# A nanobody against a Flavobacteriaceae response regulator

An exposed isoleucine, flanked by lysine and arginine side chains, marks a mostly helical site on the target, a response regulator from Flavobacteriaceae (possibly just one domain of it). The binder is a nanobody.

Target sequence: MGKIAIIDDNLFFRKITFHLLKKTGVTEDNILMFENGKEAFEYIIKNIKNKNLLPELILLDLNMPIVTGWKFLSLFRIVNEKHNYNPQIYILTSSVDHKDISRAKSIHEVNGYLIKPIKTNDLNDLLKKSELKINVPE

Starting nanobody: QVQLVESGGGLVRPGGSLRLSCAASGSIFKPDDMGWYRQAPGKQRELVARIYDIFVTEYADSVKGRFTISRDNAKNAVYLQMNSLKPEDTAVYYCNAEVVGDDLDEYWGQGTQVTVSS

Here is the predicted structure of the unmutated complex.
């Protein structure tokens, strides 16, 4: 089963994204929610040898305490290299700063940059592009 | 040029403890992760422990609960506390560091011998 991670310290946006995922047909058991980058990174390292527990798609906020979205991405390159784990990563953030957008475009592991709140159509397109092994409505 | 220098290896009896240290020298160096690998005679080099920045640790199953990795970013230093040592822990221990840039750059120390023997 393909899992989807929401990494966002804002409860409001985390809940909105969760409900939108459920509306697209993603089952609740396939949605992982993390309040910051450290929590998410710990989960990934703990489960790195069990690929069916790992997210295939990550929706990543930039502005988070402890481990920011940028720090998460930097550390994640080490995980990709050492463990051959290459999920789809989309930045989903409130930031419209062109410096953040330009920086995200320069990062090979980032598959897209989306502005919160995400719209249902954008989420459906993203799930389709990610080729997840979960039921995705047309 | 960055140079990683290990210390703290030696001979210890089974059940004993050692603390390995590794510090970077040379230019300004801010690795994204640091860690310890080991290689016993006739065996492949294997991960012992890795610490991602200062936040998240990873351990080989064979050392969980006995070894603890820690890091001091201000000193660019990493430490490995090794408790309850066993003869099978006998190896050369290598410090490792990685820098995330355009590429993933890897740095290795020269190694320090750890021998666990009666």
């Amino acid at each position: 089963m393909g899992k989807i991670a929401i990494i966002d310290d804002n409860l409001f946006f985390r809940k909105i994204t969760f409900h939108l995922l459920k509306k697209t047909g993603v089952t609740e058991d396939n949605i992982l929610m993390f309040e910051n980058g450290k929590e998410a990174f710990e989960y990934i390292i703990k489960n790195i040898k069990n690929k069916n527990l790992l997210p295939e798609l990550i929706l990543l906020d930039l502005n988070m305490p402890i481990v920011t979205g940028w720090k998460f991405l930097s550390l994640f390159r080490i995980v990709n290299e050492k463990h051959n784990y290459n999920p789809q990563i989309y930045i989903l953030t409130s930031s419209v700063d062109h410096k953040d957008i330009s920086r995200a475009k320069s990062i090979h592991e980032v598959n897209g940059y989306l502005i919160k709140p995400i719209k249902t159509n954008d989420l459906n397109d993203l799930l389709k592009k990610s080729e997840l092994k979960i039921n995705v409505p047309e | 040029q960055v140079q990683l220098v290990e210390s703290g290896g030696g001979l210890v009896r089974p059940g004993g403890s050692l603390r390995l240290s590794c510090a970077a020298s040379g230019s300004i160096f801010k690795p994204d992760d640091m860690g310890w690998y080991r290689q016993a005679p006739g065996k492949q080099r294997e991960l012992v422990a890795r610490i991602y920045d200062i936040f998240v640790t990873e351990y080989a199953d064979s050392v969980k609960g006995r070894f603890t990795i820690s890091r001091d970013n201000a000193k660019n230093a990493v430490y490995l506390q090794m408790n309850s040592l066993k003869p099978e822990d006998t190896a050369v221990y290598y410090c490792n560091a990685e820098v995330v840039g355009d590429d993933l750059d890897e740095y290795w120390g020269q190694g320090t011998q750890v021998t666990v023997s009666s």

Numbering is sequential along each chain, with no antibody scheme. Every structure here is a prediction, and every outcome comes from comparing modelled interfaces, with nothing measured.

That isoleucine is the target's Ile78, next to a hydrophobic patch of Phe41, Ile45, Leu75 and Val79. The nanobody initially covers the patch with CDR2, reaches the target's Ser74 to Lys82 with CDR3, and pairs acidic residues with nearby lysines. Each design mutates the current lead, at first the starting nanobody, and is compared with it.

## Design 1

Q: What happens with arginine in place of the nanobody's Tyr52, in CDR2?

A: The predicted loss is large. Tyr52 lies against the target's Phe41, Ile45, Leu75, Ile78 and Val79, whereas the arginine variant cannot be placed reliably. A positive charge probably suits neither this greasy patch nor the lysines around it.

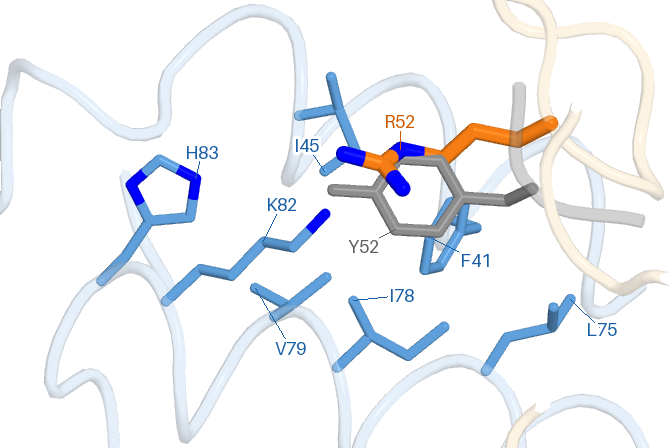
Arginine in place of Tyr52 near the target's Phe41, Ile45 and Ile78, with the old side chain gray, the new one orange and target residues blue. Only one of the repeated predictions is pictured each time, with dashes for its possible hydrogen bonds; the description keeps to bonds found in a majority of the models.

## Design 2

Q: How does tryptophan fare in place of Tyr52?

A: This design is predicted to bind far more weakly, and its position on the target is uncertain. Tryptophan is aromatic too, but its double ring may not fit the space tyrosine fills.

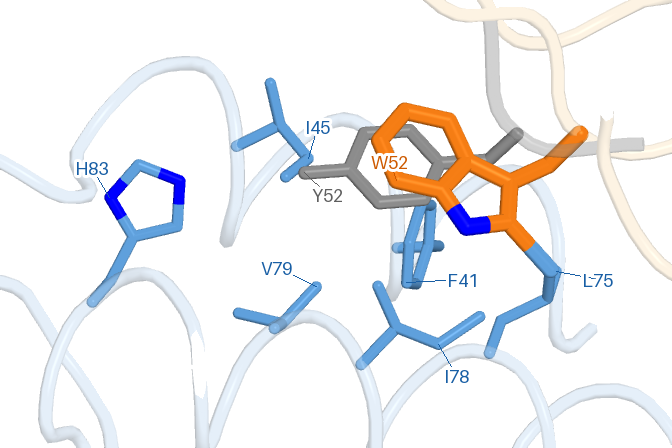
Tryptophan in place of Tyr52, with the target's Phe41, Ile45, Leu75 and Ile78.

## Design 3

Q: What follows from asparagine in place of Asp32 in CDR1, plus glutamine in place of Asp53 in CDR2?

A: Together they bring a large predicted loss. Asp32 only grazes the target, while Asp53 forms a salt bridge with its Lys71 and rests on Leu75. No dependable complex emerges for the variant. Removing both negative charges near Lys71 may be the cause, though their effects cannot be separated here.

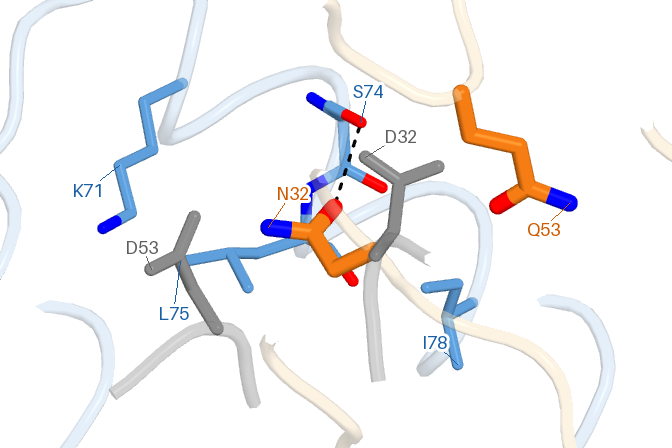
Asparagine in place of Asp32 and glutamine in place of Asp53, near the target's Lys71, Ser74 and Leu75.

## Design 4

Q: What about lysine in place of Tyr52?

A: Predicted binding is much weaker, with no trustworthy placement. Like arginine, lysine would bring charge into the target's hydrophobic patch while giving up the ring that covers it.

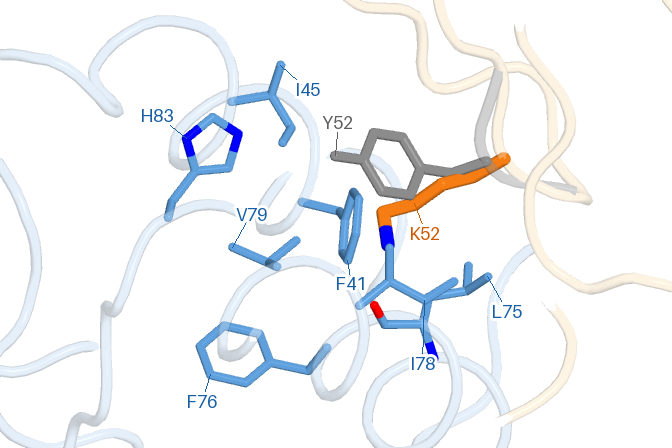
Lysine in place of Tyr52, overlaid on the earlier design's pose, with the target's Phe41, Ile45 and Leu75.

## Design 5

Q: What is the effect of tryptophan in place of Leu104, in CDR3?

A: Predicted binding is about the same, so the current lead stays. Tryptophan keeps leucine's contacts with the target's Ile78 and Glu81 and adds Arg77, but the nanobody's Asp102 loses its backbone hydrogen bond to that arginine. The two changes may cancel.

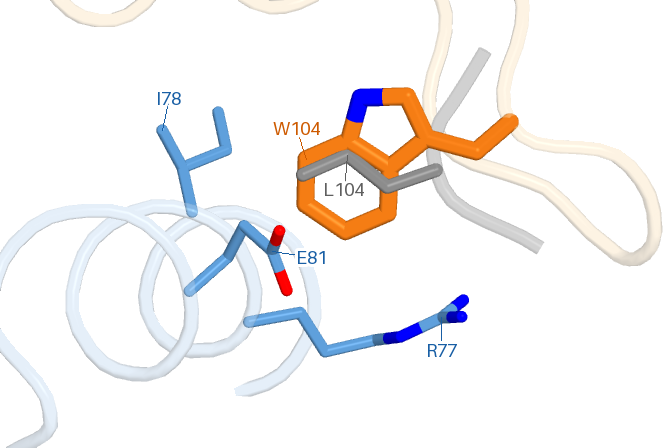
Tryptophan in place of Leu104, beside the target's Arg77, Ile78 and Glu81.

## Design 6

Q: How does serine do in place of Val100, in CDR3?

A: It gives a predicted gain and becomes the current lead. Valine leans on the target's Ser74, Arg77 and Ile78. Serine still touches Ile78 and hydrogen-bonds to the backbone of Ser74, which valine's side chain cannot do, and this plausibly explains the gain.

Other contacts shift too. The nanobody's Ile54 gains side-chain contact and a backbone hydrogen bond with the target's Lys38 as Phe55 leaves it. Asp32 meets the target's Leu75, while Tyr52 loses Leu75 and Val79.

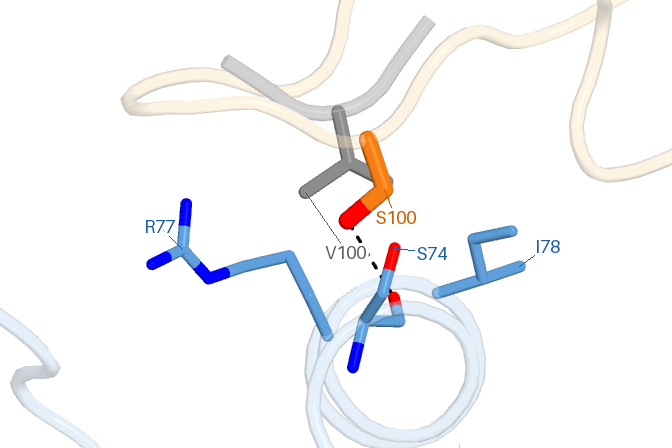
Serine in place of Val100, with the target's Ser74, Arg77 and Ile78.

## Design 7

Q: What comes of proline in place of Ile54, in CDR2?

A: A large predicted loss results. Proline retains the backbone hydrogen bond to the target's Lys38 and the contacts with Lys38, Val67 and Leu75, but misses Phe41. Its shorter reach and rigid ring may disturb the loop, although the modest contact changes do not fully explain so large a drop.

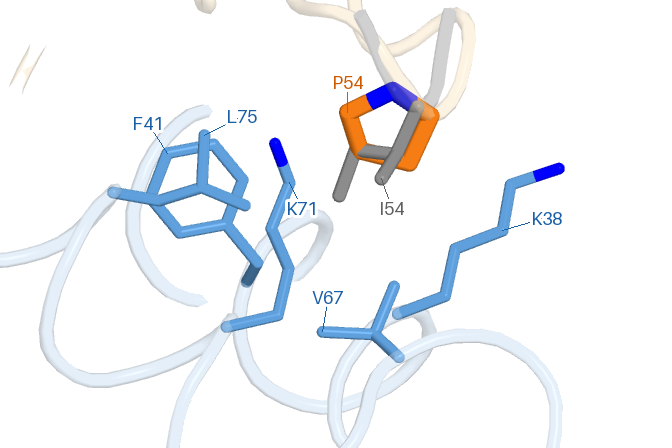
Proline in place of Ile54, among the target's Lys38, Phe41, Val67 and Leu75.

## Design 8

Q: What happens with phenylalanine in place of Val56, in CDR2?

A: The nanobody is predicted to bind far more weakly. Valine nestles against the target's Lys38, Phe41, Glu42 and Ile45, while the variant has no reliable bound arrangement. A ring is probably too bulky against this helix.

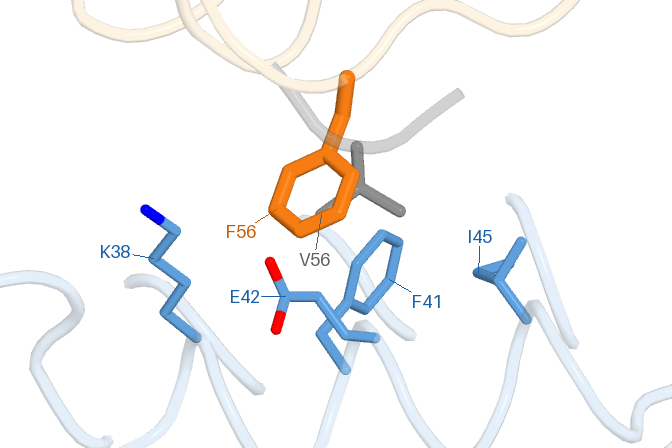
Phenylalanine in place of Val56, with the target's Lys38, Phe41, Glu42 and Ile45.

## Design 9

Q: How does leucine fare in place of Tyr52?

A: The predicted loss is large. In the current lead, tyrosine touches the target's Phe41, Ile45 and Ile78, whereas leucine reaches Phe41 and Leu75. The nanobody's Val56 also loses Ile45, and its Ile54 loses the hydrogen bond to Lys38. New contacts elsewhere, with the target's Ile78 and Lys82, do not compensate. Hydrophobicity alone seems insufficient, suggesting that tyrosine's shape matters.

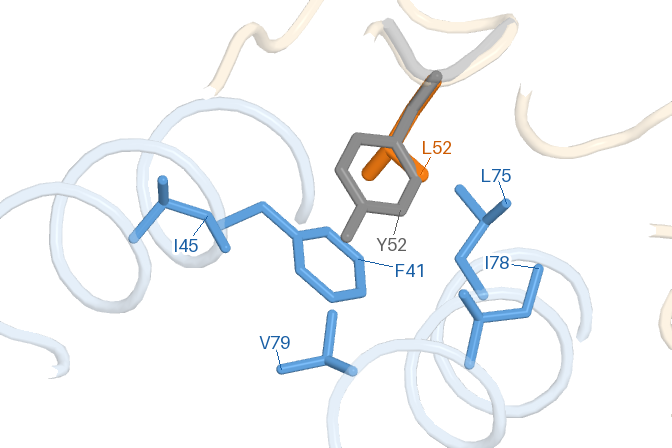
Leucine in place of Tyr52, near the target's Phe41, Ile45, Leu75 and Ile78.

## Design 10

Q: What follows from arginine in place of Val56, with aspartate in place of Glu106 in CDR3?

A: Much weaker binding is predicted, and the pose is unresolved. Arginine may crowd valine's spot by the target's Phe41 and Ile45, and the shorter aspartate may miss the salt bridge that Glu106 makes with the target's Lys82. Either or both could be responsible.

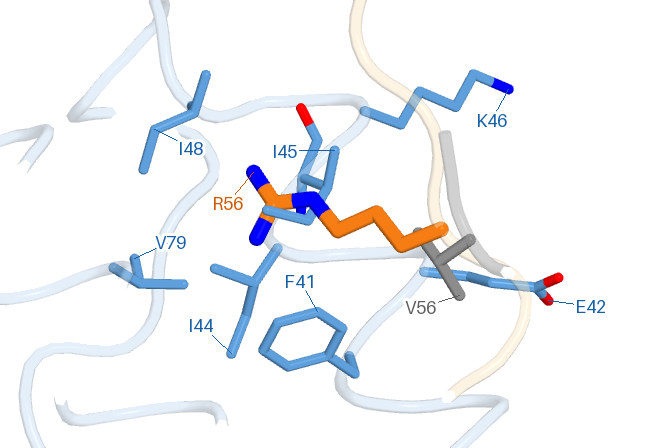
Arginine in place of Val56, overlaid on the earlier design's pose, with the target's Phe41, Glu42 and Ile45.

## Design 11

Q: What about glycine in place of Phe55 and isoleucine in place of Val56, both in CDR2?

A: The pair is predicted to bind more tightly, and both mutations enter the current lead. Neither Phe55 nor its replacement holds a steady contact. Isoleucine keeps valine's contacts with the target's Phe41, Glu42 and Ile45, though not Lys38, and the nanobody's Asp32 and Ser100 lose touch with Leu75 and Ile78, respectively.

These contacts do not explain the gain. Glycine may ease the loop's turn, or isoleucine may fill its space better, but neither is tested alone.

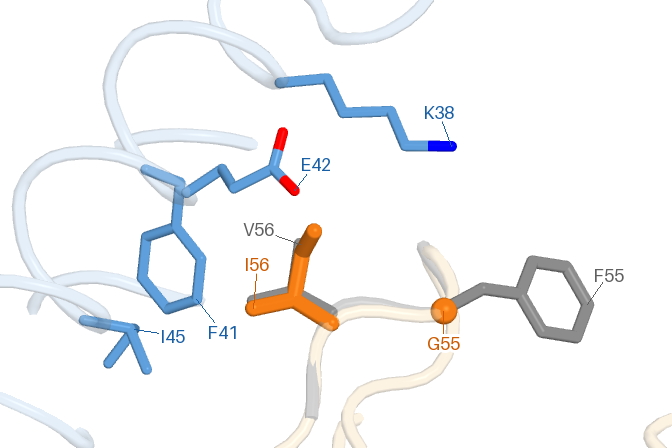
Glycine in place of Phe55 and isoleucine in place of Val56, near the target's Lys38, Phe41, Glu42 and Ile45.

## Design 12

Q: What happens with leucine in place of Tyr52, combined with tryptophan in place of Leu104?

A: There is a large predicted loss, and no credible placement on the target. On earlier leads, the leucine alone was very costly and the tryptophan alone was neutral, so losing tyrosine's fit against the target's Phe41, Ile45 and Ile78 is the likelier cause.

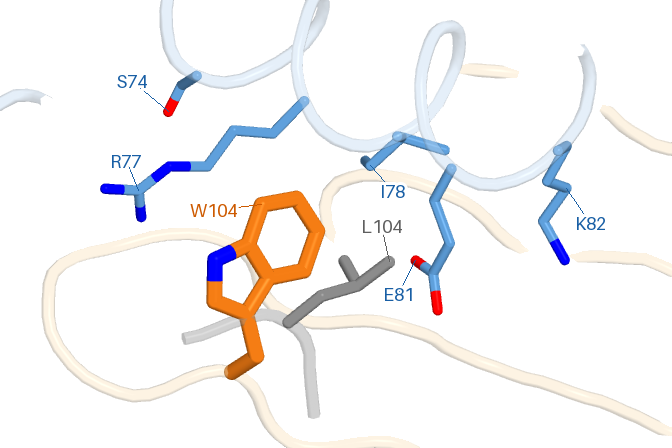
Tryptophan in place of Leu104, with the target's Arg77, Ile78, Glu81 and Lys82.

## Design 13

Q: What is the effect of isoleucine in place of Glu98, in CDR3?

A: A predicted gain makes this the current lead. Glutamate's salt bridge with the target's Lys82 gives way to hydrophobic contact with Ile78, which the nanobody's Ser100 also touches again. Covering Ile78 is apparently worth more than this ion pair, perhaps because the nanobody's Glu106 still pairs with Lys82.

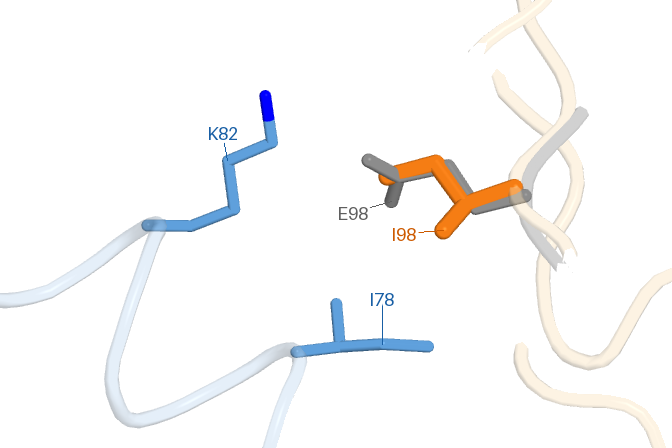
Isoleucine in place of Glu98, beside the target's Ile78 and Lys82.

## Design 14

Q: What comes of glutamate in place of Asp32 and tryptophan in place of Asp33, both in CDR1?

A: The design is predicted to bind much more weakly. Asp32 by now forms a salt bridge with the target's Lys71, which glutamate trades for a hydrogen bond to Ser74 and contact with Leu75. Tryptophan keeps Asp33's contact with the target's Ile78 and adds Lys82, but the nanobody's Tyr52 loses Ile78. Crowding is plausible, though neither mutation can be singled out.

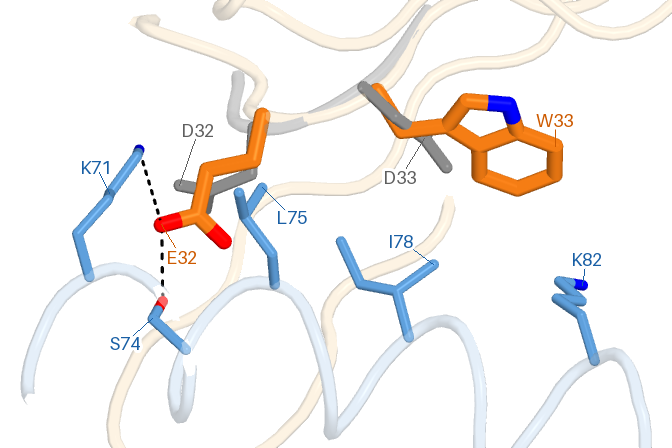
Glutamate in place of Asp32 and tryptophan in place of Asp33, with the target's Lys71, Ser74, Ile78 and Lys82.

## Design 15

Q: How does tryptophan do in place of Ile98?

A: Predicted binding falls sharply. Tryptophan spreads beyond the target's Ile78 to Glu81 and Lys82, yet the nanobody's Tyr52 loses Ile78 and its framework Asp61 loses a salt bridge with Lys49. The big ring may nudge the nanobody out of position, outweighing the contacts it adds.

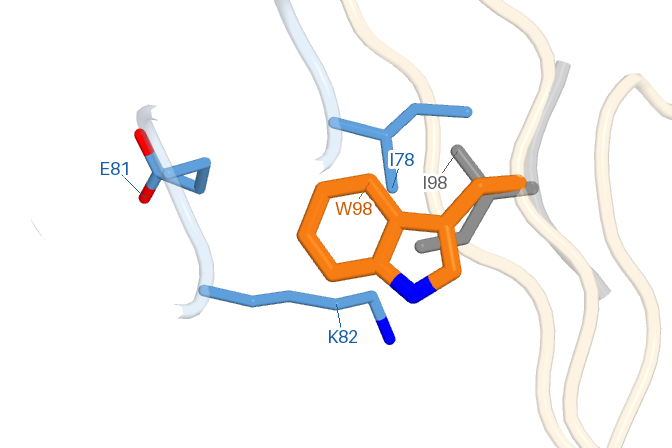
Tryptophan in place of Ile98, against the target's Ile78, Glu81 and Lys82.

## Design 16

Q: What about tyrosine in place of Ser100?

A: The predicted loss is large, and the complex cannot be modelled with confidence. Serine touches the target's Ile78 and hydrogen-bonds to Ser74 through both backbone and side chain. Tyrosine's hydroxyl sits beyond a bulky ring, probably too far out to reproduce that close fit.

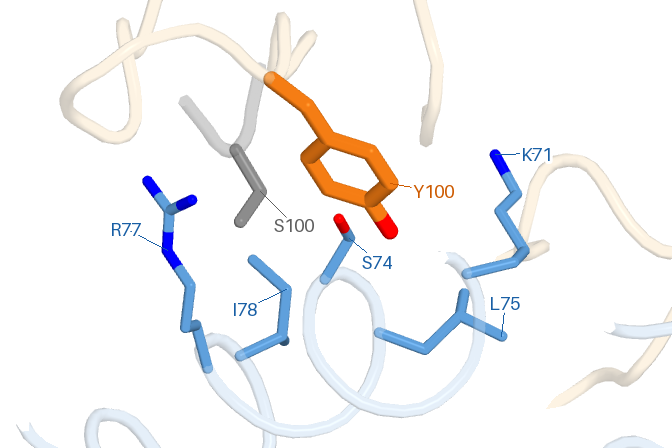
Tyrosine in place of Ser100, near the target's Ser74, Arg77 and Ile78.

## Design 17

Q: What happens with asparagine in place of Asp32 alone?

A: Predicted binding is essentially unchanged, and the mutation is not kept. The salt bridge with the target's Lys71 gives way to contact with Leu75, and the nanobody's Ile56 loses a contact it had regained with Lys38. The charge seems dispensable while Asp53 remains. This points to the loss of Asp53, or of both charges, in design 3, although that design had a different background.

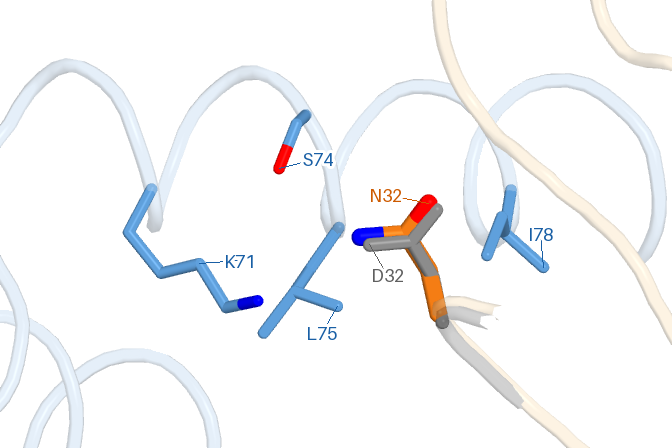
Asparagine in place of Asp32, with the target's Lys71, Ser74 and Leu75.

## Design 18

Q: How does glycine fare in place of Asp103, in CDR3?

A: It makes little predicted difference, so the current lead stands. Both residues only brush the target's Arg77, suggesting that this side chain contributes little.

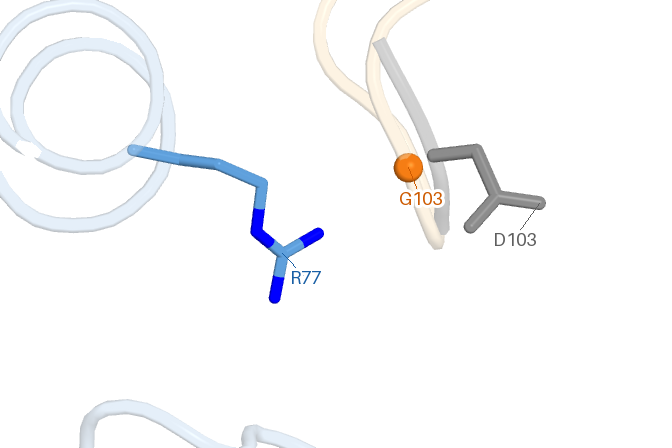
Glycine in place of Asp103, near the target's Arg77.

## What this target wants from a binder

The best overall is design 13, which carries Gly55, Ile56, Ile98 and Ser100. It has a confidently modelled interface and is predicted to bind far more tightly than the starting nanobody.

Final nanobody: QVQLVESGGGLVRPGGSLRLSCAASGSIFKPDDMGWYRQAPGKQRELVARIYDIGITEYADSVKGRFTISRDNAKNAVYLQMNSLKPEDTAVYYCNAIVSGDDLDEYWGQGTQVTVSS

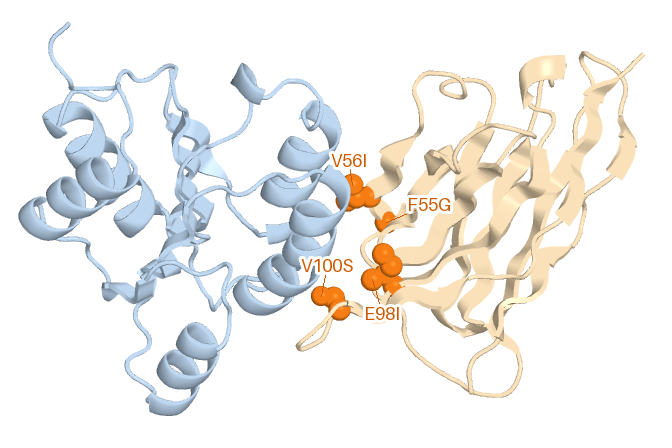
The whole final complex, with the target pale blue, the nanobody pale orange and side chains that differ from the start as orange spheres.

The predictions favor a closely fitted hydrophobic core. In CDR2, that means Tyr52 over the target's Phe41, Ile45 and Ile78, Ile54 against its Lys38, Phe41, Val67 and Leu75, and a compact branched side chain at 56, with isoleucine favored in combination with Gly55. In CDR3, they favor isoleucine at 98 to cover the target's Ile78, and a small polar serine at 100 to bond with the backbone of the target's Ser74.

Around this core, the nanobody's Asp53, Asp61 and Glu106 pair with the target's Lys71, Lys49 and Lys82, respectively, though none is tested alone. Positions 32, 103 and 104 tolerate the single mutations tried.

The predictions argue against replacing Tyr52, putting proline at 54, neutralizing Asp32 and Asp53 together, and placing bulky aromatics at 56, 98 or 100. On this site they favor side chains that fit the space over larger ones that merely touch more of the target.